# Mutating a minibinder against a Rieske protein

The target was the Rieske (2Fe-2S) protein from Alphaproteobacteria.

Target sequence: MARHVVAAVGEIPPGGRKLVTIRGREIGVFNLDGEFYALVNRCPHQGAALCTGVVVSRLEASLPGEYRLSQPGTMLRCPWHCWEFDIRTGQSWCDPNDIKARTYAVTVEPGEALAKGPFAAETVGVAVEHDYVVLTL

Starting binder sequence: SQLEQDRRAVREAIERFYRGRVSVDERSITLSVTDSNAPVATTEVEGEVYLVYLRPESPNILLLLVMKKSDKRAPPQPFEIPLLQ

Predicted starting complex, target first:
Amino acid sequence: MARHVVAAVGEIPPGGRKLVTIRGREIGVFNLDGEFYALVNRCPHQGAALCTGVVVSRLEASLPGEYRLSQPGTMLRCPWHCWEFDIRTGQSWCDPNDIKARTYAVTVEPGEALAKGPFAAETVGVAVEHDYVVLTL
Amino acid sequence: SQLEQDRRAVREAIERFYRGRVSVDERSITLSVTDSNAPVATTEVEGEVYLVYLRPESPNILLLLVMKKSDKRAPPQPFEIPLLQ
Repeated sequence: MARHVVAAVGEIPPGGRKLVTIRGREIGVFNLDGEFYALVNRCPHQGAALCTGVVVSRLEASLPGEYRLSQPGTMLRCPWHCWEFDIRTGQSWCDPNDIKARTYAVTVEPGEALAKGPFAAETVGVAVEHDYVVLTL
Repeated sequence: SQLEQDRRAVREAIERFYRGRVSVDERSITLSVTDSNAPVATTEVEGEVYLVYLRPESPNILLLLVMKKSDKRAPPQPFEIPLLQ
């Protein structure tokens, strides 16, 4: 596994996302209230560009007809088939144990640590005074 | 009631899925909630069991995701069904 600097933290505001391609894989990096997550840009149902989808709240029901929206901004809806996935875990809303989107590890690293450490060539141009989003794959 | 609207919407979605070739009895539709708190309807049409997931999209529209229980890896077919008043 290798570590890839994909953005300065400020490049992806809260509720925002950035699509990146690393070794031929298209990946969406999401900022959820200061915490970063990464999903493959491929819906498990026929490979739609999942990370182009709309971000919505989680729908839950305790009983039929008793709908509640919760956890705002945490679900990603497939643009083709409207199947929803949790951005944090990749689990689908309706079948979380069997239908999942692939996730990738994301960390936030200070530029000072990246300037000193052994990283891929994309760490060139890292400013020591900024924090960076680092994708591991 | 919400349950009556939900059953009507499921009937309409299934009938649209079949392009009007079937007629669904709303009383045959079972409404339930999955272990992950997702609202789902179940009904059988022409020997196939359907799962229909329900999401209020707006105050006036339900989004229904229709899929065959026998083939959950196939993509669901979405329908937007207006709520009646």

However plausible they seem, all structures and binding effects described here were computed, not measured.

Round 1. When we introduced A74N+P75A into the starting design, we saw tighter predicted binding. In a binder loop, Pro75 had rested against target Gln46 and His81, whereas Ala75 and Asn74 only brushed that region. However, binder Arg73 gained a backbone hydrogen bond to target His45, and binder Met67 reached target Cys94. Removing a rigid proline may have let the loop settle differently. This became the best design so far.

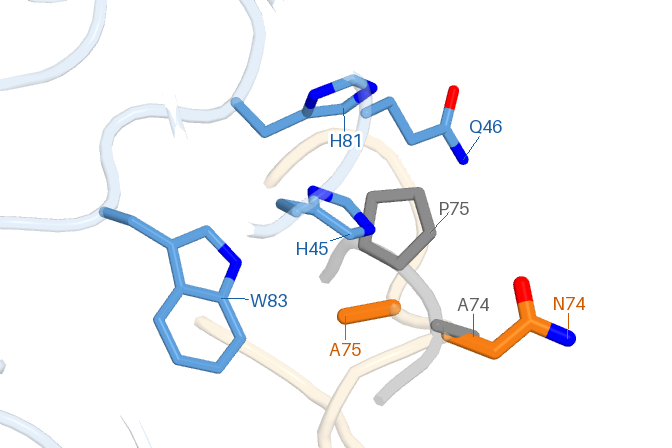
P75A and A74N, with old side chains gray, new ones orange, and target His45, Gln46, His81 and Trp83 blue. Dashes in these pictures mark polar contacts in a single prediction; the description keeps to bonds found in a majority of the models.

Round 2. For N37G+M67P, the computed verdict was strongly destabilizing for binding. Binder Gly37 kept the backbone hydrogen bond to target Ala61 but lost contact with Glu60. In the binder's fourth strand, Pro67 gave up methionine's contacts with target Trp83 and Cys94, and the binder shifted. Proline's poor fit in strands may have contributed.

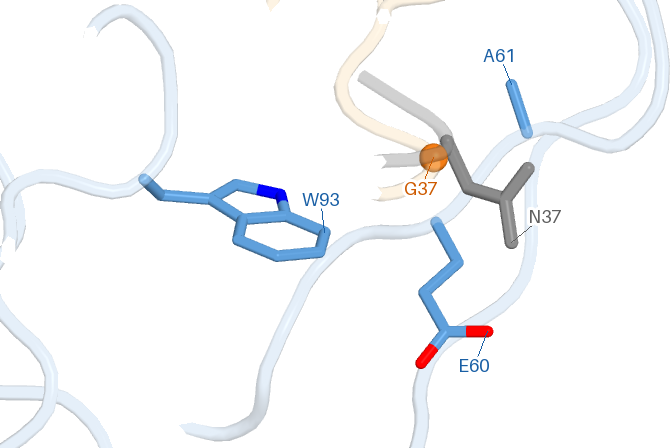
N37G with target Glu60, Ala61 and Trp93.

Round 3. The predicted outcome of P39E+R55E+K72D was a much less stable complex, with no reliable placement of the binder. Binder Pro39 had nestled among target Leu59, Ala61, Tyr67 and Trp93, while binder Arg55 and Lys72 had formed salt bridges with target Glu84 and Asp95. The mutations probably put charge into a nonpolar patch and set acids against acids.

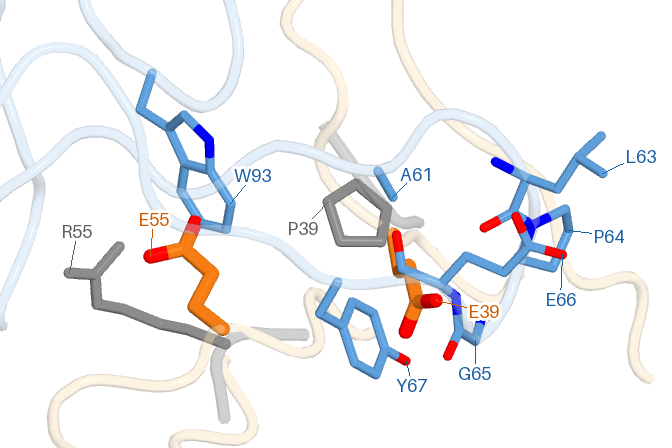
R55E and P39E overlaid on the earlier pose, with target Ala61, Leu63, Tyr67 and Trp93.

Round 4. With E57Q+Q77M applied, modelled binding was roughly maintained. Binder Gln57 replaced a salt bridge to target Arg77 with a hydrogen bond, suggesting that the charge was dispensable. Binder Met77 lost glutamine's contact with target His81. Neither mutation was kept.

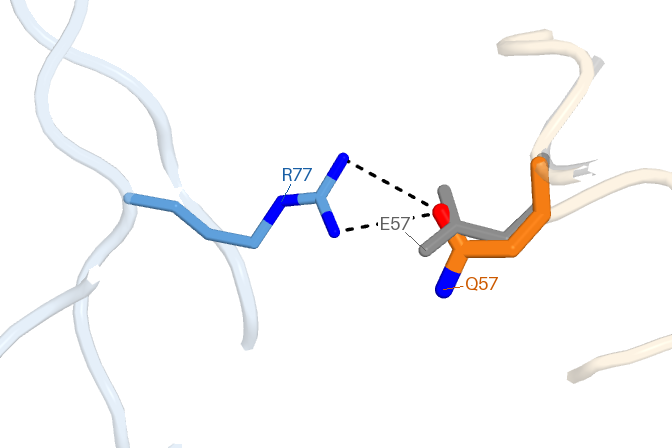
E57Q with target Arg77.

Round 5. Our model estimated that D6W+N37I+P39W greatly diminished binding. Binder Asp6 had hydrogen-bonded to target Tyr67, and binder Asn37 had paired with the backbone of target Ala61. The variant could not be placed with confidence, but tryptophan was plausibly too large for the space that binder Pro39 had filled.

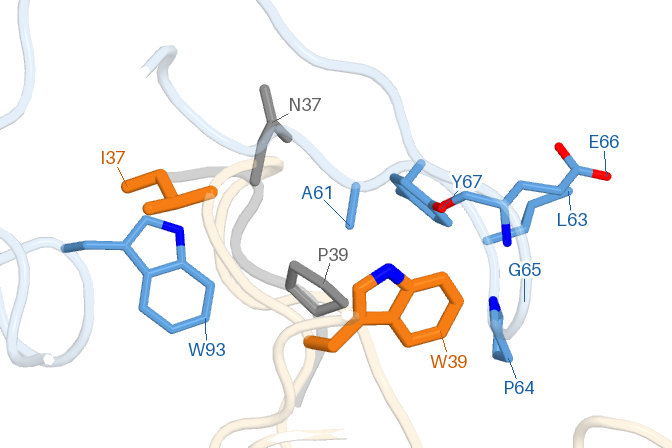
P39W and N37I with target Ala61, Leu63, Tyr67 and Trp93.

Round 6. Introducing V33M+L65Y+A75H gave looser predicted binding. Binder Met33 added target Ser62 to valine's contacts. Where their predecessors had only grazed the surface, binder Tyr65 and His75 hydrogen-bonded to the target's Cys82 backbone and Trp83, respectively. These added contacts did not explain the decline.

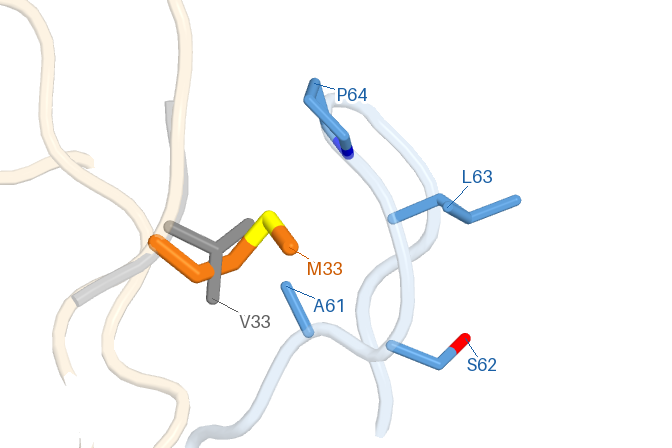
V33M with target Ala61, Ser62, Leu63 and Pro64.

Round 7. The variant R55H+R73M was predicted to be strongly destabilizing for binding, and its position was uncertain. Binder Arg55 had lain against target Leu59 while pairing with Glu84, a role that the shorter, mostly neutral histidine would struggle to fill. Binder Arg73 had made a backbone hydrogen bond with target His45, so either mutation could have mattered.

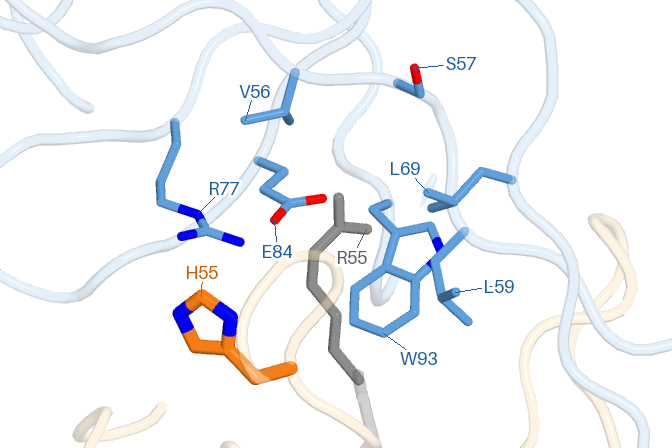
R55H overlaid on the earlier pose, with target Ser57, Leu59, Arg77 and Glu84.

Round 8. The computed outcome of L31I+K72F was a greatly destabilized complex. Binder Ile31 still met target Pro64. Binder Phe72 exchanged the salt bridge to target Asp95 for nonpolar contacts with Trp83 and Ile99, while binder Met67 lost target Trp83 and Cys94. The ring may have both cost a charge pair and displaced a useful neighbor.

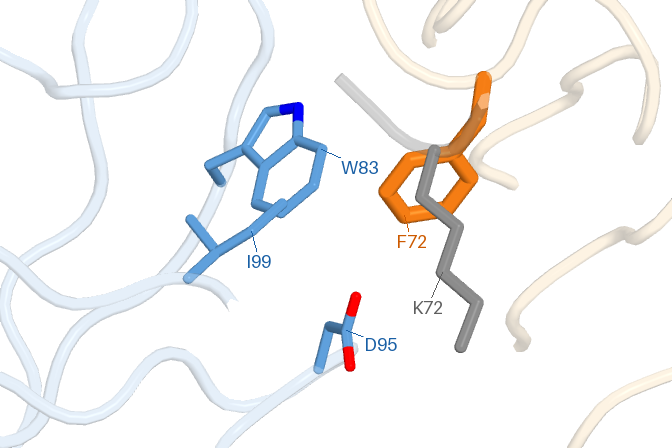
K72F with target Trp83, Asp95 and Ile99.

Round 9. With L3Y+D6P+L54F applied, expected binding was sharply reduced. In the binder's helix, Tyr3 lost leucine's contact with target Pro64, and binder Pro6 lost the hydrogen bond to target Tyr67. Proline may also have distorted the helix. Binder Phe54, like the leucine before it, made only glancing contact.

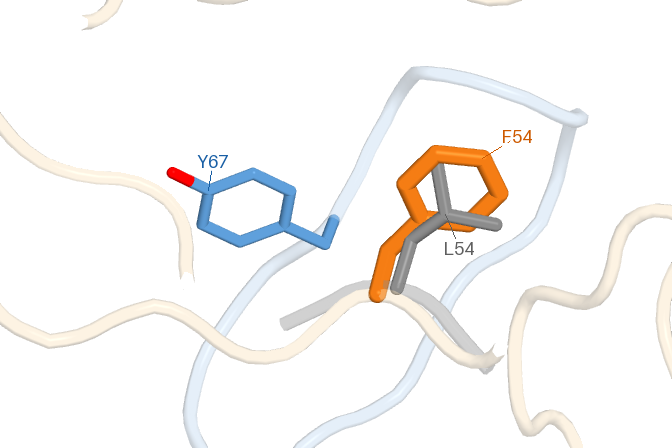
L54F with target Tyr67.

Round 10. Our model estimated that V33Y+L65I severely diminished binding. In the binder's first strand, Tyr33 traded target Ala61 for Ser62, and binder Leu31 came away from target Pro64, perhaps because the ring crowded this stretch. Binder position 65 remained marginal, and binder Met67 again lost target Cys94.

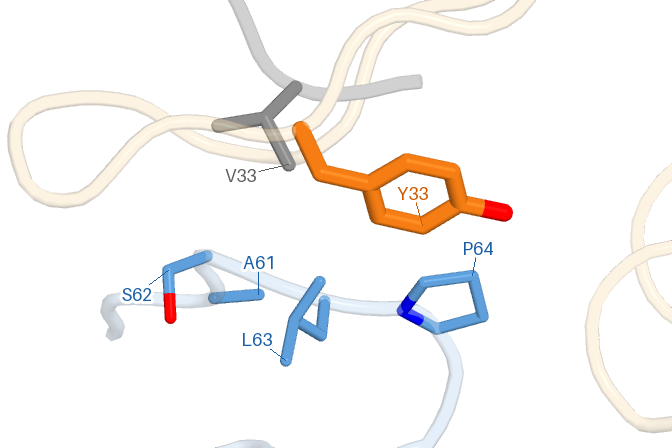
V33Y with target Ala61, Ser62, Leu63 and Pro64.

Round 11. When we introduced D6I+V33L+G47D, predicted binding became far looser. Binder Ile6 could not make aspartate's hydrogen bond to target Tyr67, and binder Gln2 lost target Gly65 and Tyr67, suggesting a loosened helix. Binder Leu33 gained target Ser62 but lost Pro64. The binder's loop position 47 had no lasting contact before or after.

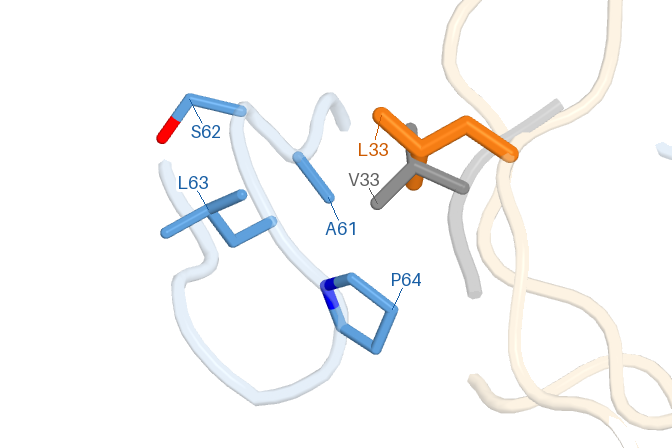
V33L with target Ala61, Ser62, Leu63 and Pro64.

Round 12. For L63F+Q77L, the modelled verdict was destabilizing for binding. Binder Phe63 only skimmed target Arg77 and Cys82, as leucine had. Binder Leu77 grazed target Trp80 and His81, where glutamine had sat firmly against His81. The extra hydrophobic surface apparently found little to cover.

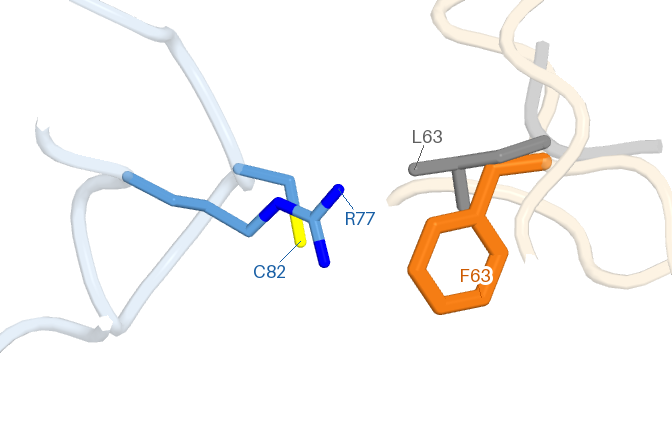
L63F with target Arg77 and Cys82.

Round 13. The predicted outcome of S36Y+A38E+L54Q was a far less stable complex with no dependable binding geometry. Binder Ser36 and Leu54 had made only light contacts, while binder Ala38 had rested on target Trp93. A charged glutamate probably suited that ring poorly, although its effect was not isolated.

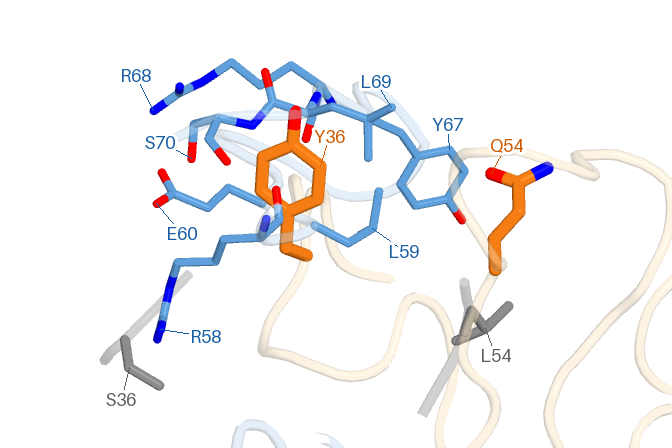
S36Y and L54Q overlaid on the earlier pose, with target Arg58, Leu59, Glu60 and Tyr67.

Round 14. With L3I+V33S+R55Y applied, computed binding was greatly reduced, and the new contacts could not be trusted. Binder Leu3 and Val33 had both covered target Pro64, and serine offered less nonpolar surface for that job. Binder Tyr55 also lacked the charge for a salt bridge with target Glu84.

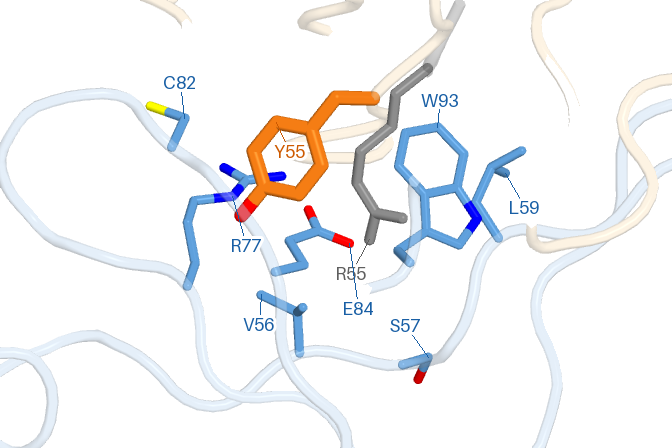
R55Y overlaid on the earlier pose, with target Leu59, Arg77, Glu84 and Trp93.

Round 15. Our model estimated that L3R+N37G+L65N diminished binding. Binder Arg3 still met target Pro64, and binder Gly37 again lost target Glu60. Binder Asn65 replaced light contacts with a hydrogen bond to the target's His81 backbone. The decline was milder than in round 2, hinting that N37G alone did not account for that larger loss.

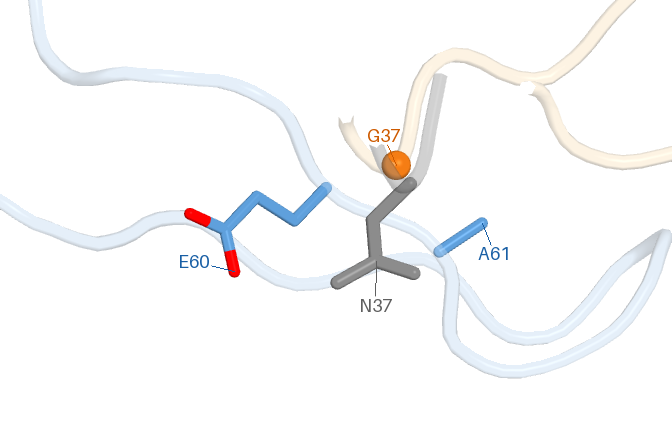
N37G with target Glu60 and Ala61.

Round 16. Introducing Q2R+L54I+L63E gave tighter predicted binding. Binder Arg2 kept target Tyr67 but lost Gly65, while binder Ile54 and Glu63 retained their predecessors' faint contacts. Elsewhere, binder Arg55 moved its hydrogen bond from the backbone of target Ser57 to that of Cys82, and binder Leu65 and Lys72 gained target Cys94 and Ile99, respectively. These adjustments, or the new acid near target Arg77, may have helped. This became the best design so far, with the round 1 mutations retained.

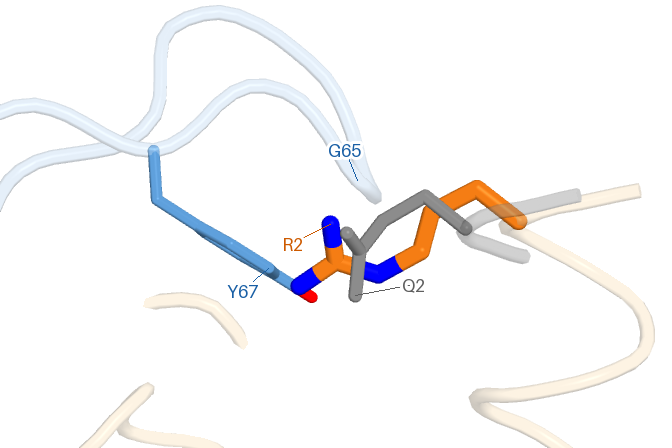
Q2R with target Gly65 and Tyr67.

Round 17. For R55H+A75Q, the computed verdict was strongly destabilizing for binding. Binder His55 kept arginine's packing, but the salt bridge to target Glu84 became a hydrogen bond, and the bond to target Cys82 vanished. Binder Gln75 lost the backbone hydrogen bond that alanine had by then formed with target His45. Both losses plausibly contributed.

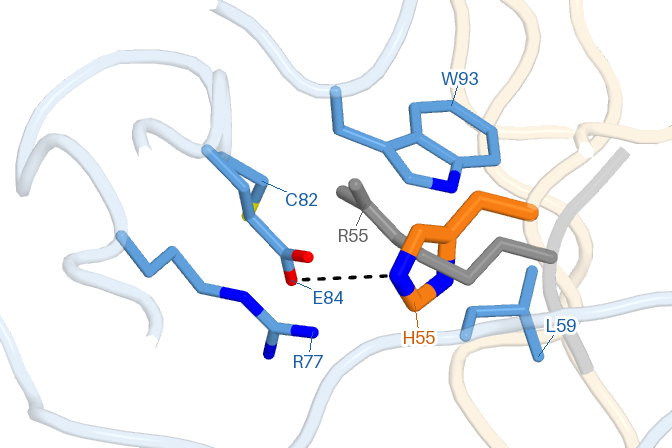
R55H with target Leu59, Arg77, Cys82, Glu84 and Trp93.

Round 18. The modelled outcome of V33P+S36E was a much less stable complex whose arrangement was uncertain. Binder Val33 had covered target Ala61, Leu63 and Pro64, whereas binder Ser36 had only brushed the surface. Proline, which lacks a backbone amide hydrogen, may have disrupted the binder's first strand.

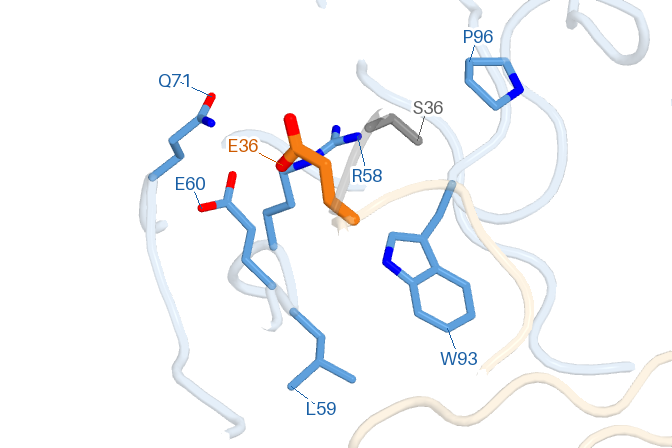
S36E overlaid on the earlier pose, with target Arg58, Glu60, Trp93 and Pro96.

Round 19. With R2Q+L3V+E63K applied, predicted binding was about the same. Binder Gln2 regained target Gly65, and binder Val3 kept target Pro64. Binder Lys63 put a like charge near target Arg77 without an evident net penalty, which argued against charge pairing there as the main source of the round 16 gain. These mutations were not kept.

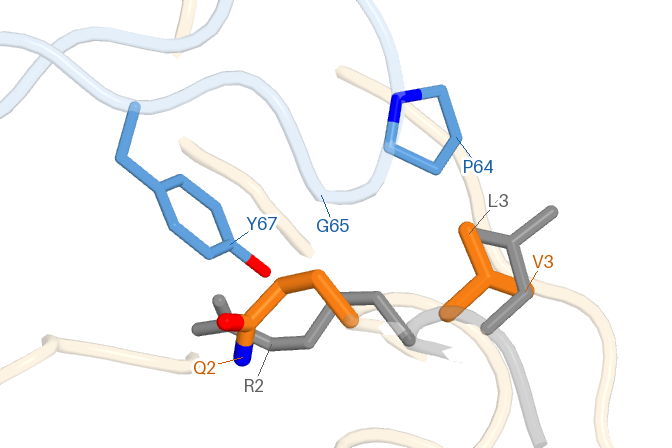
R2Q and L3V with target Pro64, Gly65 and Tyr67.

The best design overall came from round 16. It carried Q2R+L54I+L63E+A74N+P75A and was predicted to bind far better than the start, with a confidently modelled interface.

Final binder sequence: SRLEQDRRAVREAIERFYRGRVSVDERSITLSVTDSNAPVATTEVEGEVYLVYIRPESPNILELLVMKKSDKRNAPQPFEIPLLQ

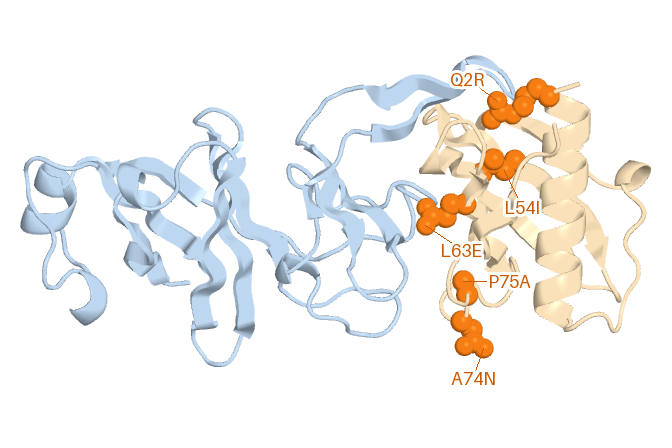
The final complex, with the target pale blue, the binder pale orange and side chains that differ from the start as orange spheres.

For this target, the predictions favored compact nonpolar binder residues: Val33 against target Ala61, Leu63 and Pro64, Ala38 against target Trp93, and Pro39 among target Leu59, Tyr67 and Trp93. They also favored the binder's flexible Met67 against target Trp83 and Cys94, since every variant seen to lose that Cys94 contact fared far worse.

The favored polar contacts came from long, positive binder side chains, Arg55 and Lys72, opposite target Glu84 and Asp95. Binder Asp6 added a hydrogen bond to target Tyr67, and binder Asn37 paired with the backbone of target Ala61. In the favored binder loop, Asn74 and a small Ala75 accompanied backbone hydrogen bonds around target His45. Binder positions 2, 3, 57 and 63 tolerated some variation.

The predictions disfavored variants that removed either positive anchor, added proline to a helix or strand, or put bulk or charge at the compact nonpolar positions, and extra contacts alone were no guarantee of improvement. Because mutations always came in groups, each of these single-position preferences remained an inference.